User: The target is the RuvB C-terminal winged helix domain-containing protein from Thermoprotei.

Target sequence: MPCRRSNPLDETGKAILKALNELNKPAGCKEIAEKAGLETRKVMGKIRSLLNNGFIERPEKGRYIITEKGRQAVA

Starting minibinder: SNELEDLLETLLESVEAGQISKEEAFNIATASLRDYLEEVYGSRISEAERRRRVREAKRLAGRFLRRLAAARQ

A model of the two together, with the target as the first chain:
Amino acid sequence: MPCRRSNPLDETGKAILKALNELNKPAGCKEIAEKAGLETRKVMGKIRSLLNNGFIERPEKGRYIITEKGRQAVA
Amino acid sequence: SNELEDLLETLLESVEAGQISKEEAFNIATASLRDYLEEVYGSRISEAERRRRVREAKRLAGRFLRRLAAARQ
């Protein structure tokens, strides 16, 4: 996977952000996947890219919330 | 870090948060490692690069298994 520098805001990333925006509460990867219509594995593979780029936060282990930056990215 | 490493870290955090079982995490990690290695062996890369990626995948898998065994359920 030497060239796998996926855009944090690809199709998967945007779907995660939209799901978190709709949930409007801290949510785990399984909850996000269910809301987004994605496999849990795809969410787990993308979530850290979103975190590292400031689109989401991790208020507690395993649970994520969207940031203002994230809301604007999918507005 | 690469997408495999990110996934393995997220699996461990999800187990620790009580969101998935150790068995479920192991199954997801196994499937992801299998997919990763299939891509490595199917890629047009040098033999040296292939060896490097296989060694890294083995390192990540070993670290993951030790941490999974230590995680509270």

Model: All structures and binding effects here are model predictions, not experimental findings.

User: What does E13D do in the binder's first helix?

Model: E13 forms salt bridges with target R48 and R58, rests against K61 and hydrogen-bonds to Y64. The replacement is a predicted gain and becomes the incumbent, the design later rounds build on. D13 keeps target R58 and K61, trading the others for a hydrogen bond to G62's backbone. The shorter acid may fit this loop better.

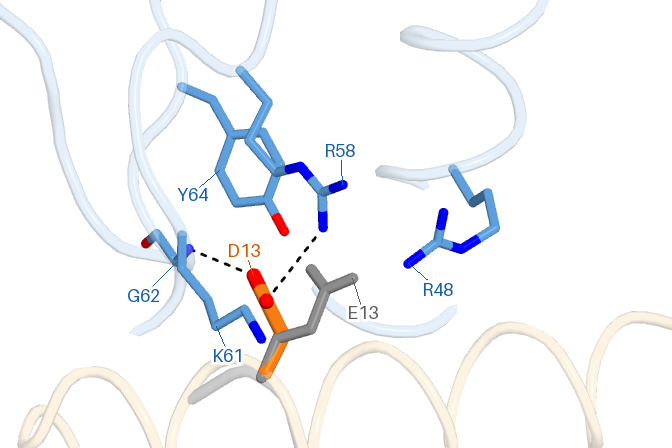
E13D near target R48, R58, K61, G62 and Y64, with the old side chain gray, the new orange and target residues blue. Throughout, dashed lines are the polar contacts of just the one model drawn; a bond that most other predictions lack is treated as absent in the text.

User: And D35P, in helix 2?

Model: D35 pairs with target R41. Proline comes out behind in the prediction, so D35 stays. The salt bridge disappears, and proline may also strain the helix.

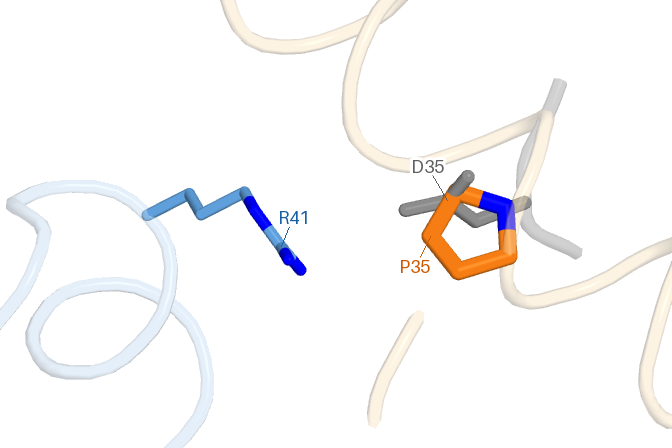
D35P beside target R41.

User: What about T10I, E38A and R53L together?

Model: T10 contacts target M44 and I47, E38 has no steady partner, and R53, in helix 3, grazes target M1 and P2. This design is predicted to bind more tightly, and all three replacements carry forward. I10 keeps threonine's partners, A38 stays unengaged, and L53 meets target P2. Isoleucine plausibly suits the nonpolar patch, though its contribution isn't isolated.

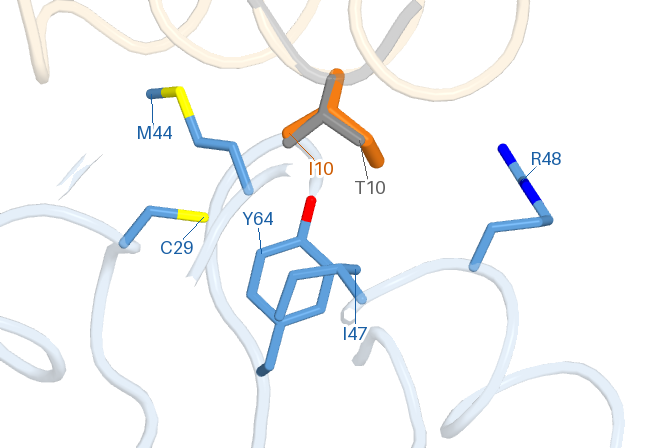
T10I near target M44 and I47.

User: How does L11V fare?

Model: L11, in helix 1, lies against target M44. Valine brings a large predicted gain and joins the incumbent. It still touches M44, while binder I28 gains that contact, A31 settles against target R41, losing a backbone hydrogen bond, and Q19 bonds to target G62's backbone. A smaller side chain may let both helices seat better.

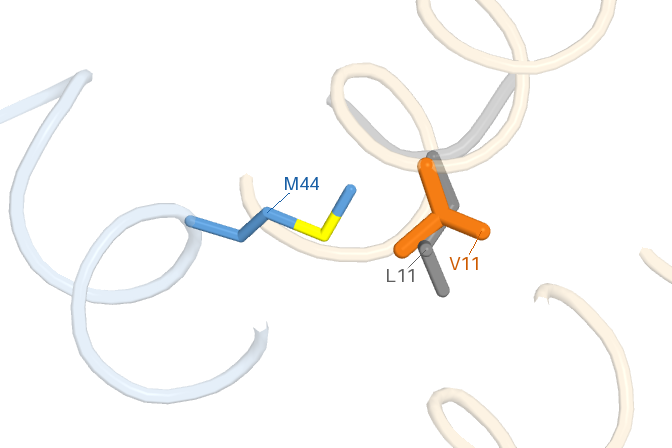
L11V beside target M44.

User: What happens with L7W, V11W and E24Y?

Model: L7 skims target R41, M44 and G45, V11 contacts target M44, and E24, in helix 2, pairs with target K30. The predicted loss is large, so the incumbent stands. The binder shifts, with W7 on target M1 and P2, and W11 and Y24 on target M44. Crowding and the lost salt bridge could both contribute.

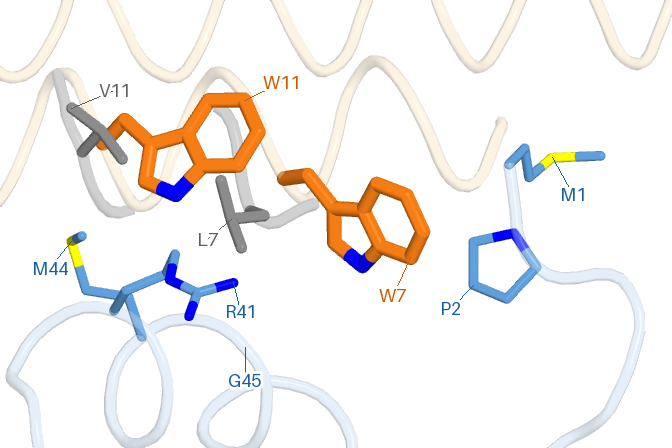
L7W and V11W among target M1, P2, R41, M44 and G45.

User: And A17R?

Model: A17, in helix 1, brushes target K61 and G62. Predicted binding is about the same, so alanine stays. Arginine pairs with target E60 and bonds to K61's backbone, but repulsion from target R63 may offset this.

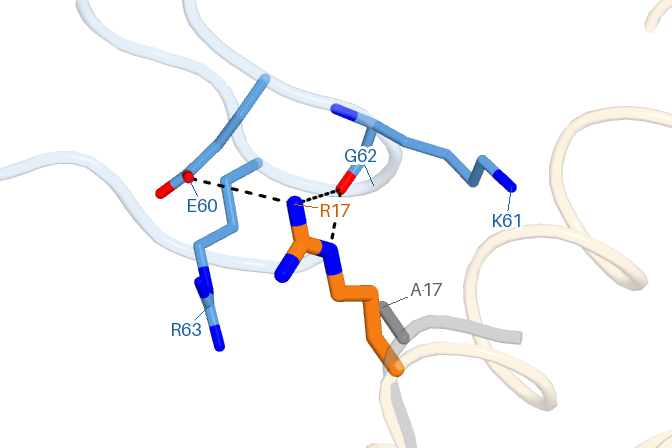
A17R near target E60, K61, G62 and R63.

User: What comes of D6E, I10F and S32F?

Model: D6 pairs with target R48, I10 rests on target M44 and I47, and S32, in helix 2, grazes target R41. The combination is less likely to bind, by the model, and is dropped. E6 keeps its bridge, F10 meets target I47, R48 and L51, and F32 meets target R41 and M44. The rings may displace neighbors, since binder E16 and Q19 lose their bonds to target K61 and G62.

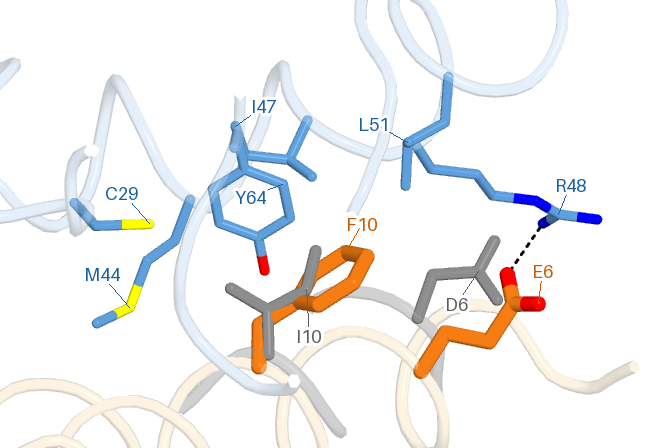
I10F and D6E near target M44, I47, R48 and L51.

User: What does E3P do?

Model: E3, at the start of helix 1, lightly touches target C3, R5 and S6. The prediction is level, and E3 remains. Proline rests on target C3 and is probably tolerated because a helix's first turn accommodates it.

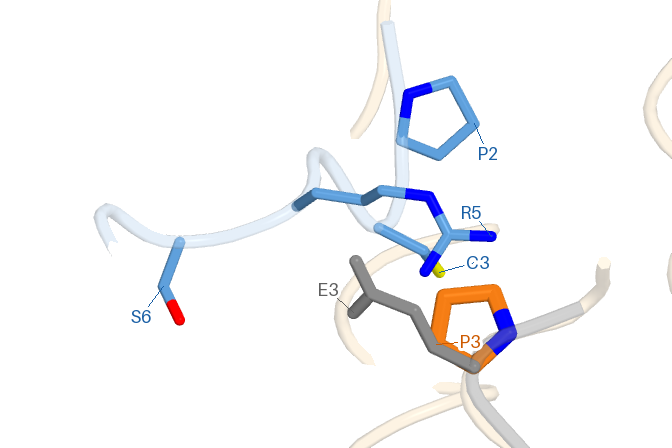
E3P near target C3, R5 and S6.

User: How about E3M, Q19E and Y36R?

Model: E3 skims the target's N-terminal loop, binder loop residue Q19 bonds to target G62's backbone, and Y36 leans on target P2. With no clear predicted change, none is kept. M3 meets target R5, E19 hydrogen-bonds to the backbone of target C29, K30 and E31, and R36 only brushes target M1. New and lost contacts may balance.

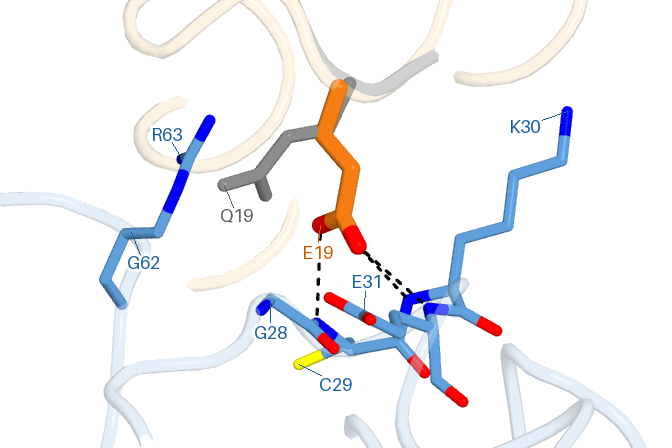
Q19E near target C29, K30, E31 and G62.

User: And E3Q?

Model: E3 sits loosely by target C3, R5 and S6. Glutamine ties in the prediction and isn't adopted. It only grazes target R4 and R5, suggesting the negative charge contributes little.

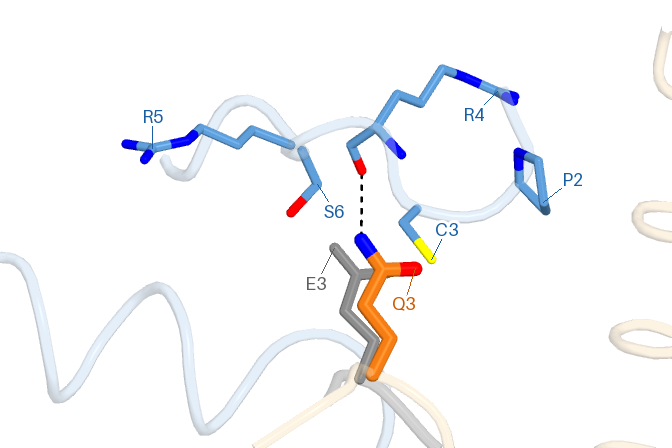
E3Q near target C3, R4, R5 and S6.

User: What about Y36W?

Model: Y36, in helix 2, lies on target P2. Predicted binding hardly moves, so tyrosine stays. Tryptophan contacts target C3 instead, perhaps an even exchange.

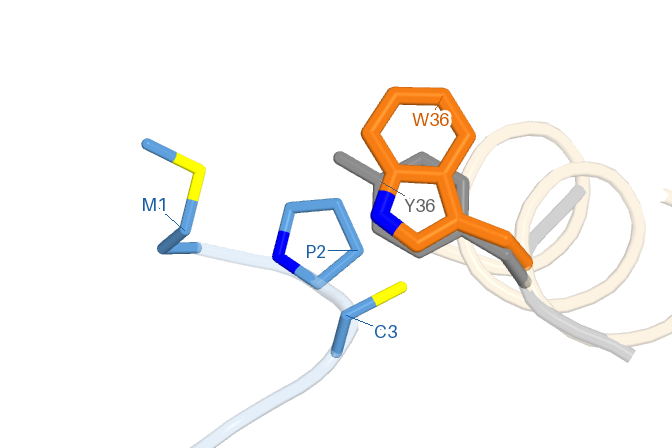
Y36W beside target M1, P2 and C3.

User: How does A31L do?

Model: A31, in helix 2, sits against target R41. The model finds little difference, and alanine remains. Leucine finds no additional partner, so its extra bulk seems unused.

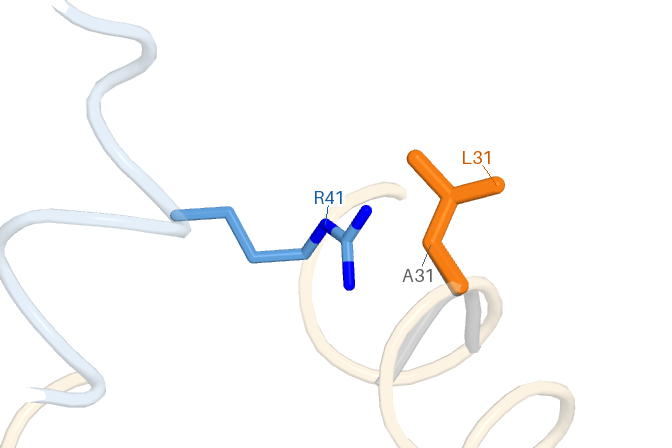
A31L beside target R41.

User: And a round combining I10V, A31E and L53F?

Model: I10 contacts target M44 and I47, A31 meets target R41, and L53 has no steady partner in the incumbent. The prediction is about even, so nothing carries forward. V10 keeps the same partners, F53 reaches target P2 and C3, and binder E31 bridges to target R41. Repulsion from nearby target E39 may cancel any benefit.

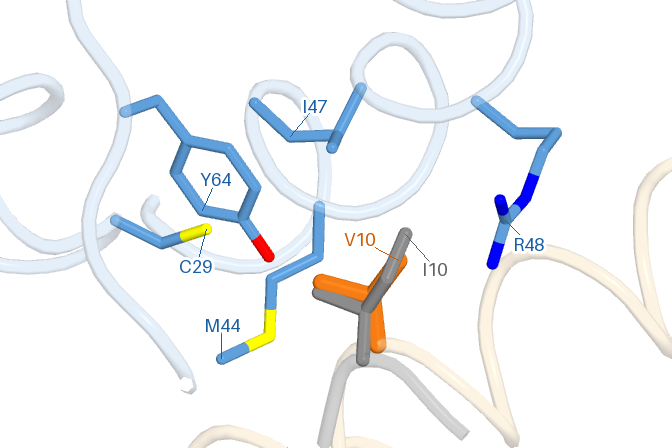
I10V near target M44 and I47.

User: What does E3S change?

Model: E3 has only glancing contact with target C3, R5 and S6. Predicted binding holds steady, as does the incumbent. Serine makes no lasting contact, so those touches appear dispensable.

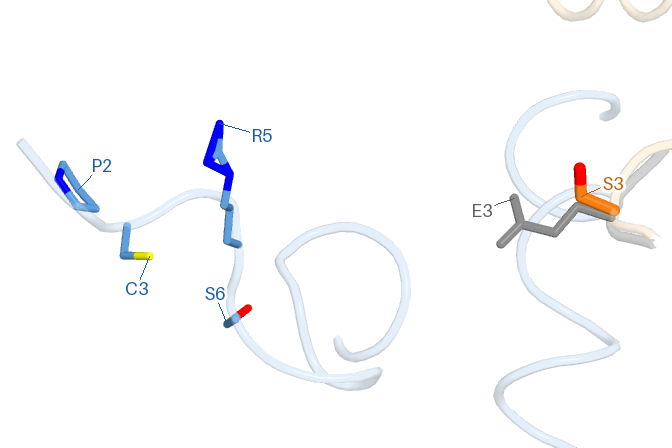
E3S near target C3, R5 and S6.

User: What about E16N, S32P and D35E?

Model: E16, in helix 1, pairs with target K61, while S32 brushes target R41 and D35 bridges to it. This set comes out far behind in the prediction and is discarded. N16 loses the salt bridge, P32 rests on target R41, and E35 keeps its pairing. The missing charge and a mid-helix proline are both plausible causes.

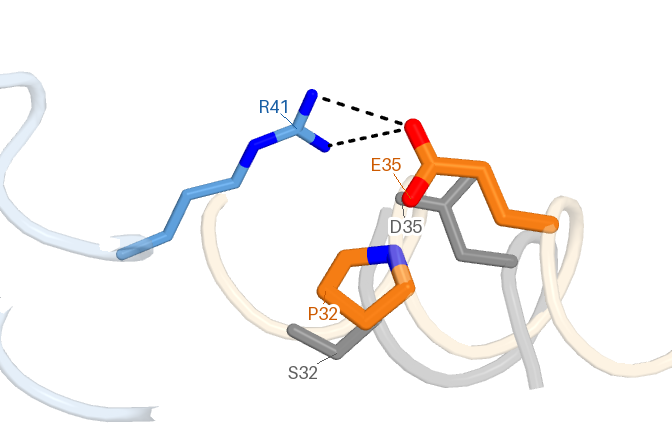
D35E and S32P beside target R41.

User: And E39R?

Model: Binder E39, in helix 2, skims target M1 and P2. The prediction is essentially unchanged, so glutamate stays. Arginine has no steady partner, suggesting this position is peripheral.

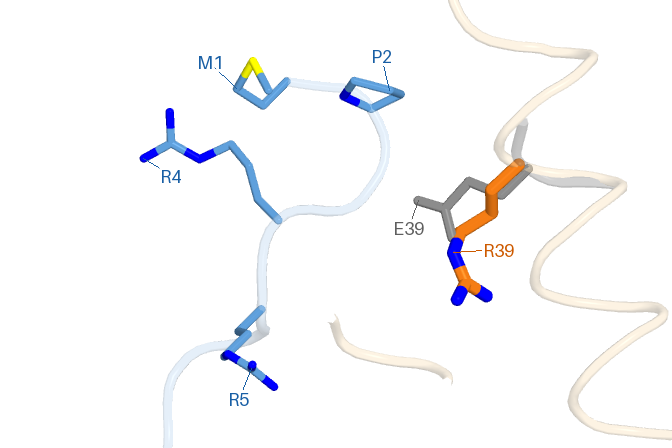
E39R near target M1, P2, R4 and R5.

User: How does E3D fare?

Model: E3 grazes target C3, R5 and S6. There is neither a predicted gain nor a loss, and E3 is retained. Aspartate just brushes target R4, probably too lightly to matter.

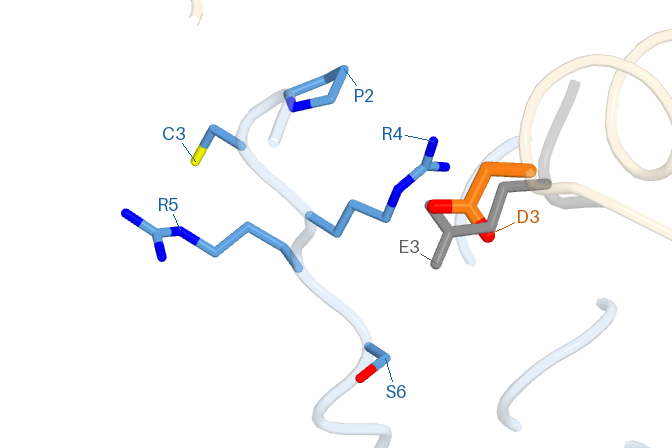
E3D near target C3, R4, R5 and S6.

User: What happens with D35Y?

Model: D35 forms a salt bridge with target R41. Tyrosine is predicted to bind about as well, and isn't kept. It lies against R41, while binder A31 loses that contact. An aromatic ring on arginine may compensate for the charge pair, as proline apparently cannot.

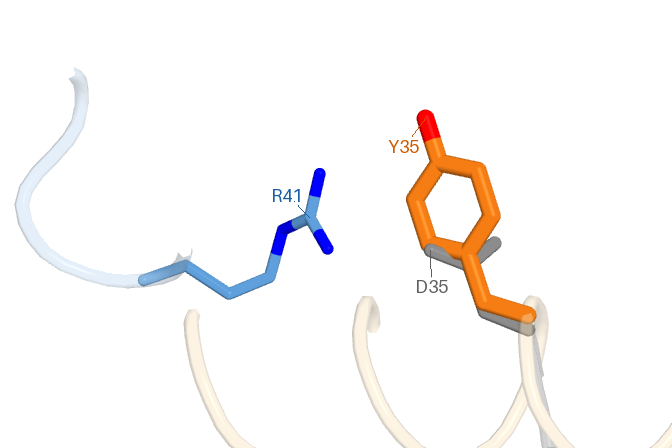
D35Y beside target R41.

User: And I10L?

Model: I10 rests on target M44 and I47. The leucine variant is predicted to bind more weakly, so isoleucine stays. L10 has the same partners, which leaves the loss unexplained locally. Its different branching may nudge the binder, as Q19 trades its bond to target G62 for contact with G28.

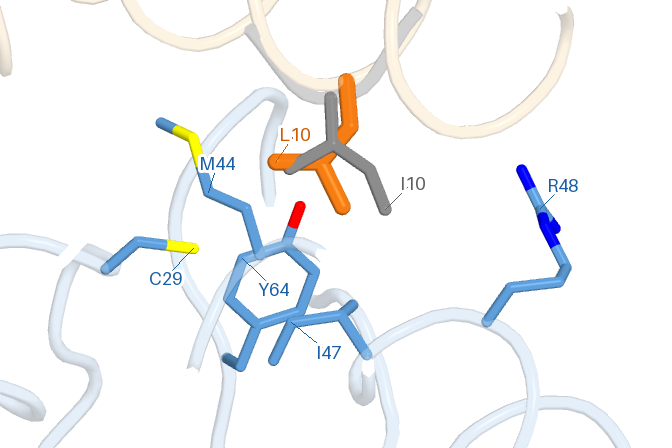
I10L near target M44 and I47.

User: Which design is best overall?

Model: The incumbent from round four, carrying T10I, L11V, E13D, E38A and R53L, comes out far ahead of the start in the prediction, with a confidently modelled interface.

Final sequence: SNELEDLLEIVLDSVEAGQISKEEAFNIATASLRDYLAEVYGSRISEAERRRLVREAKRLAGRFLRRLAAARQ

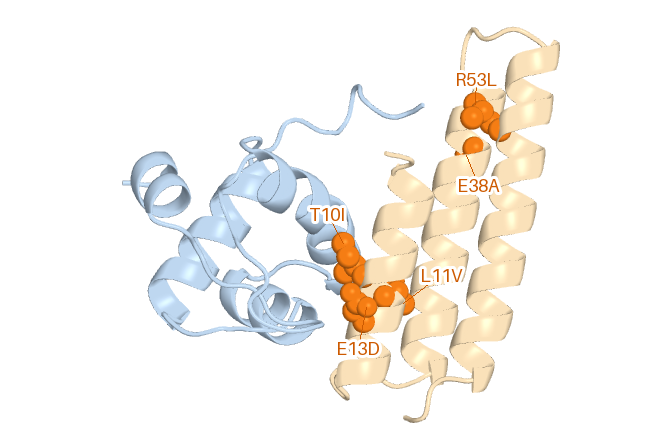
The final complex, with the target pale blue, the binder pale orange and side chains that differ from the start as orange spheres.

User: What does this target want from a binder?

Model: The predictions favor compact nonpolar side chains over target M44 and I47, supplied by binder I10, V11 and I28. Valine at 11 has the strongest single-replacement support. At 10, isoleucine beats leucine and valine is tolerated in combination, suggesting a preference for branching near the backbone.

Around that core, the favored design sets acids against the target's basic residues: D6 with R48, D13 with R58, E16 with K61, E24 with K30 and D35 with R41. Aspartate beats glutamate at 13, and tyrosine can serve at 35. Binder Q19, I20, A31 and Y36 add contacts with target G62, K30, R41 and P2, respectively.

The predictions argue against proline within helix 2, large aromatics around the core and removing the acids at 16 or 24, though the last two warnings rest on combined replacements. The replacements tried at binder positions 3, 36 and 39, facing the target's N-terminal loop, offer no predicted advantage.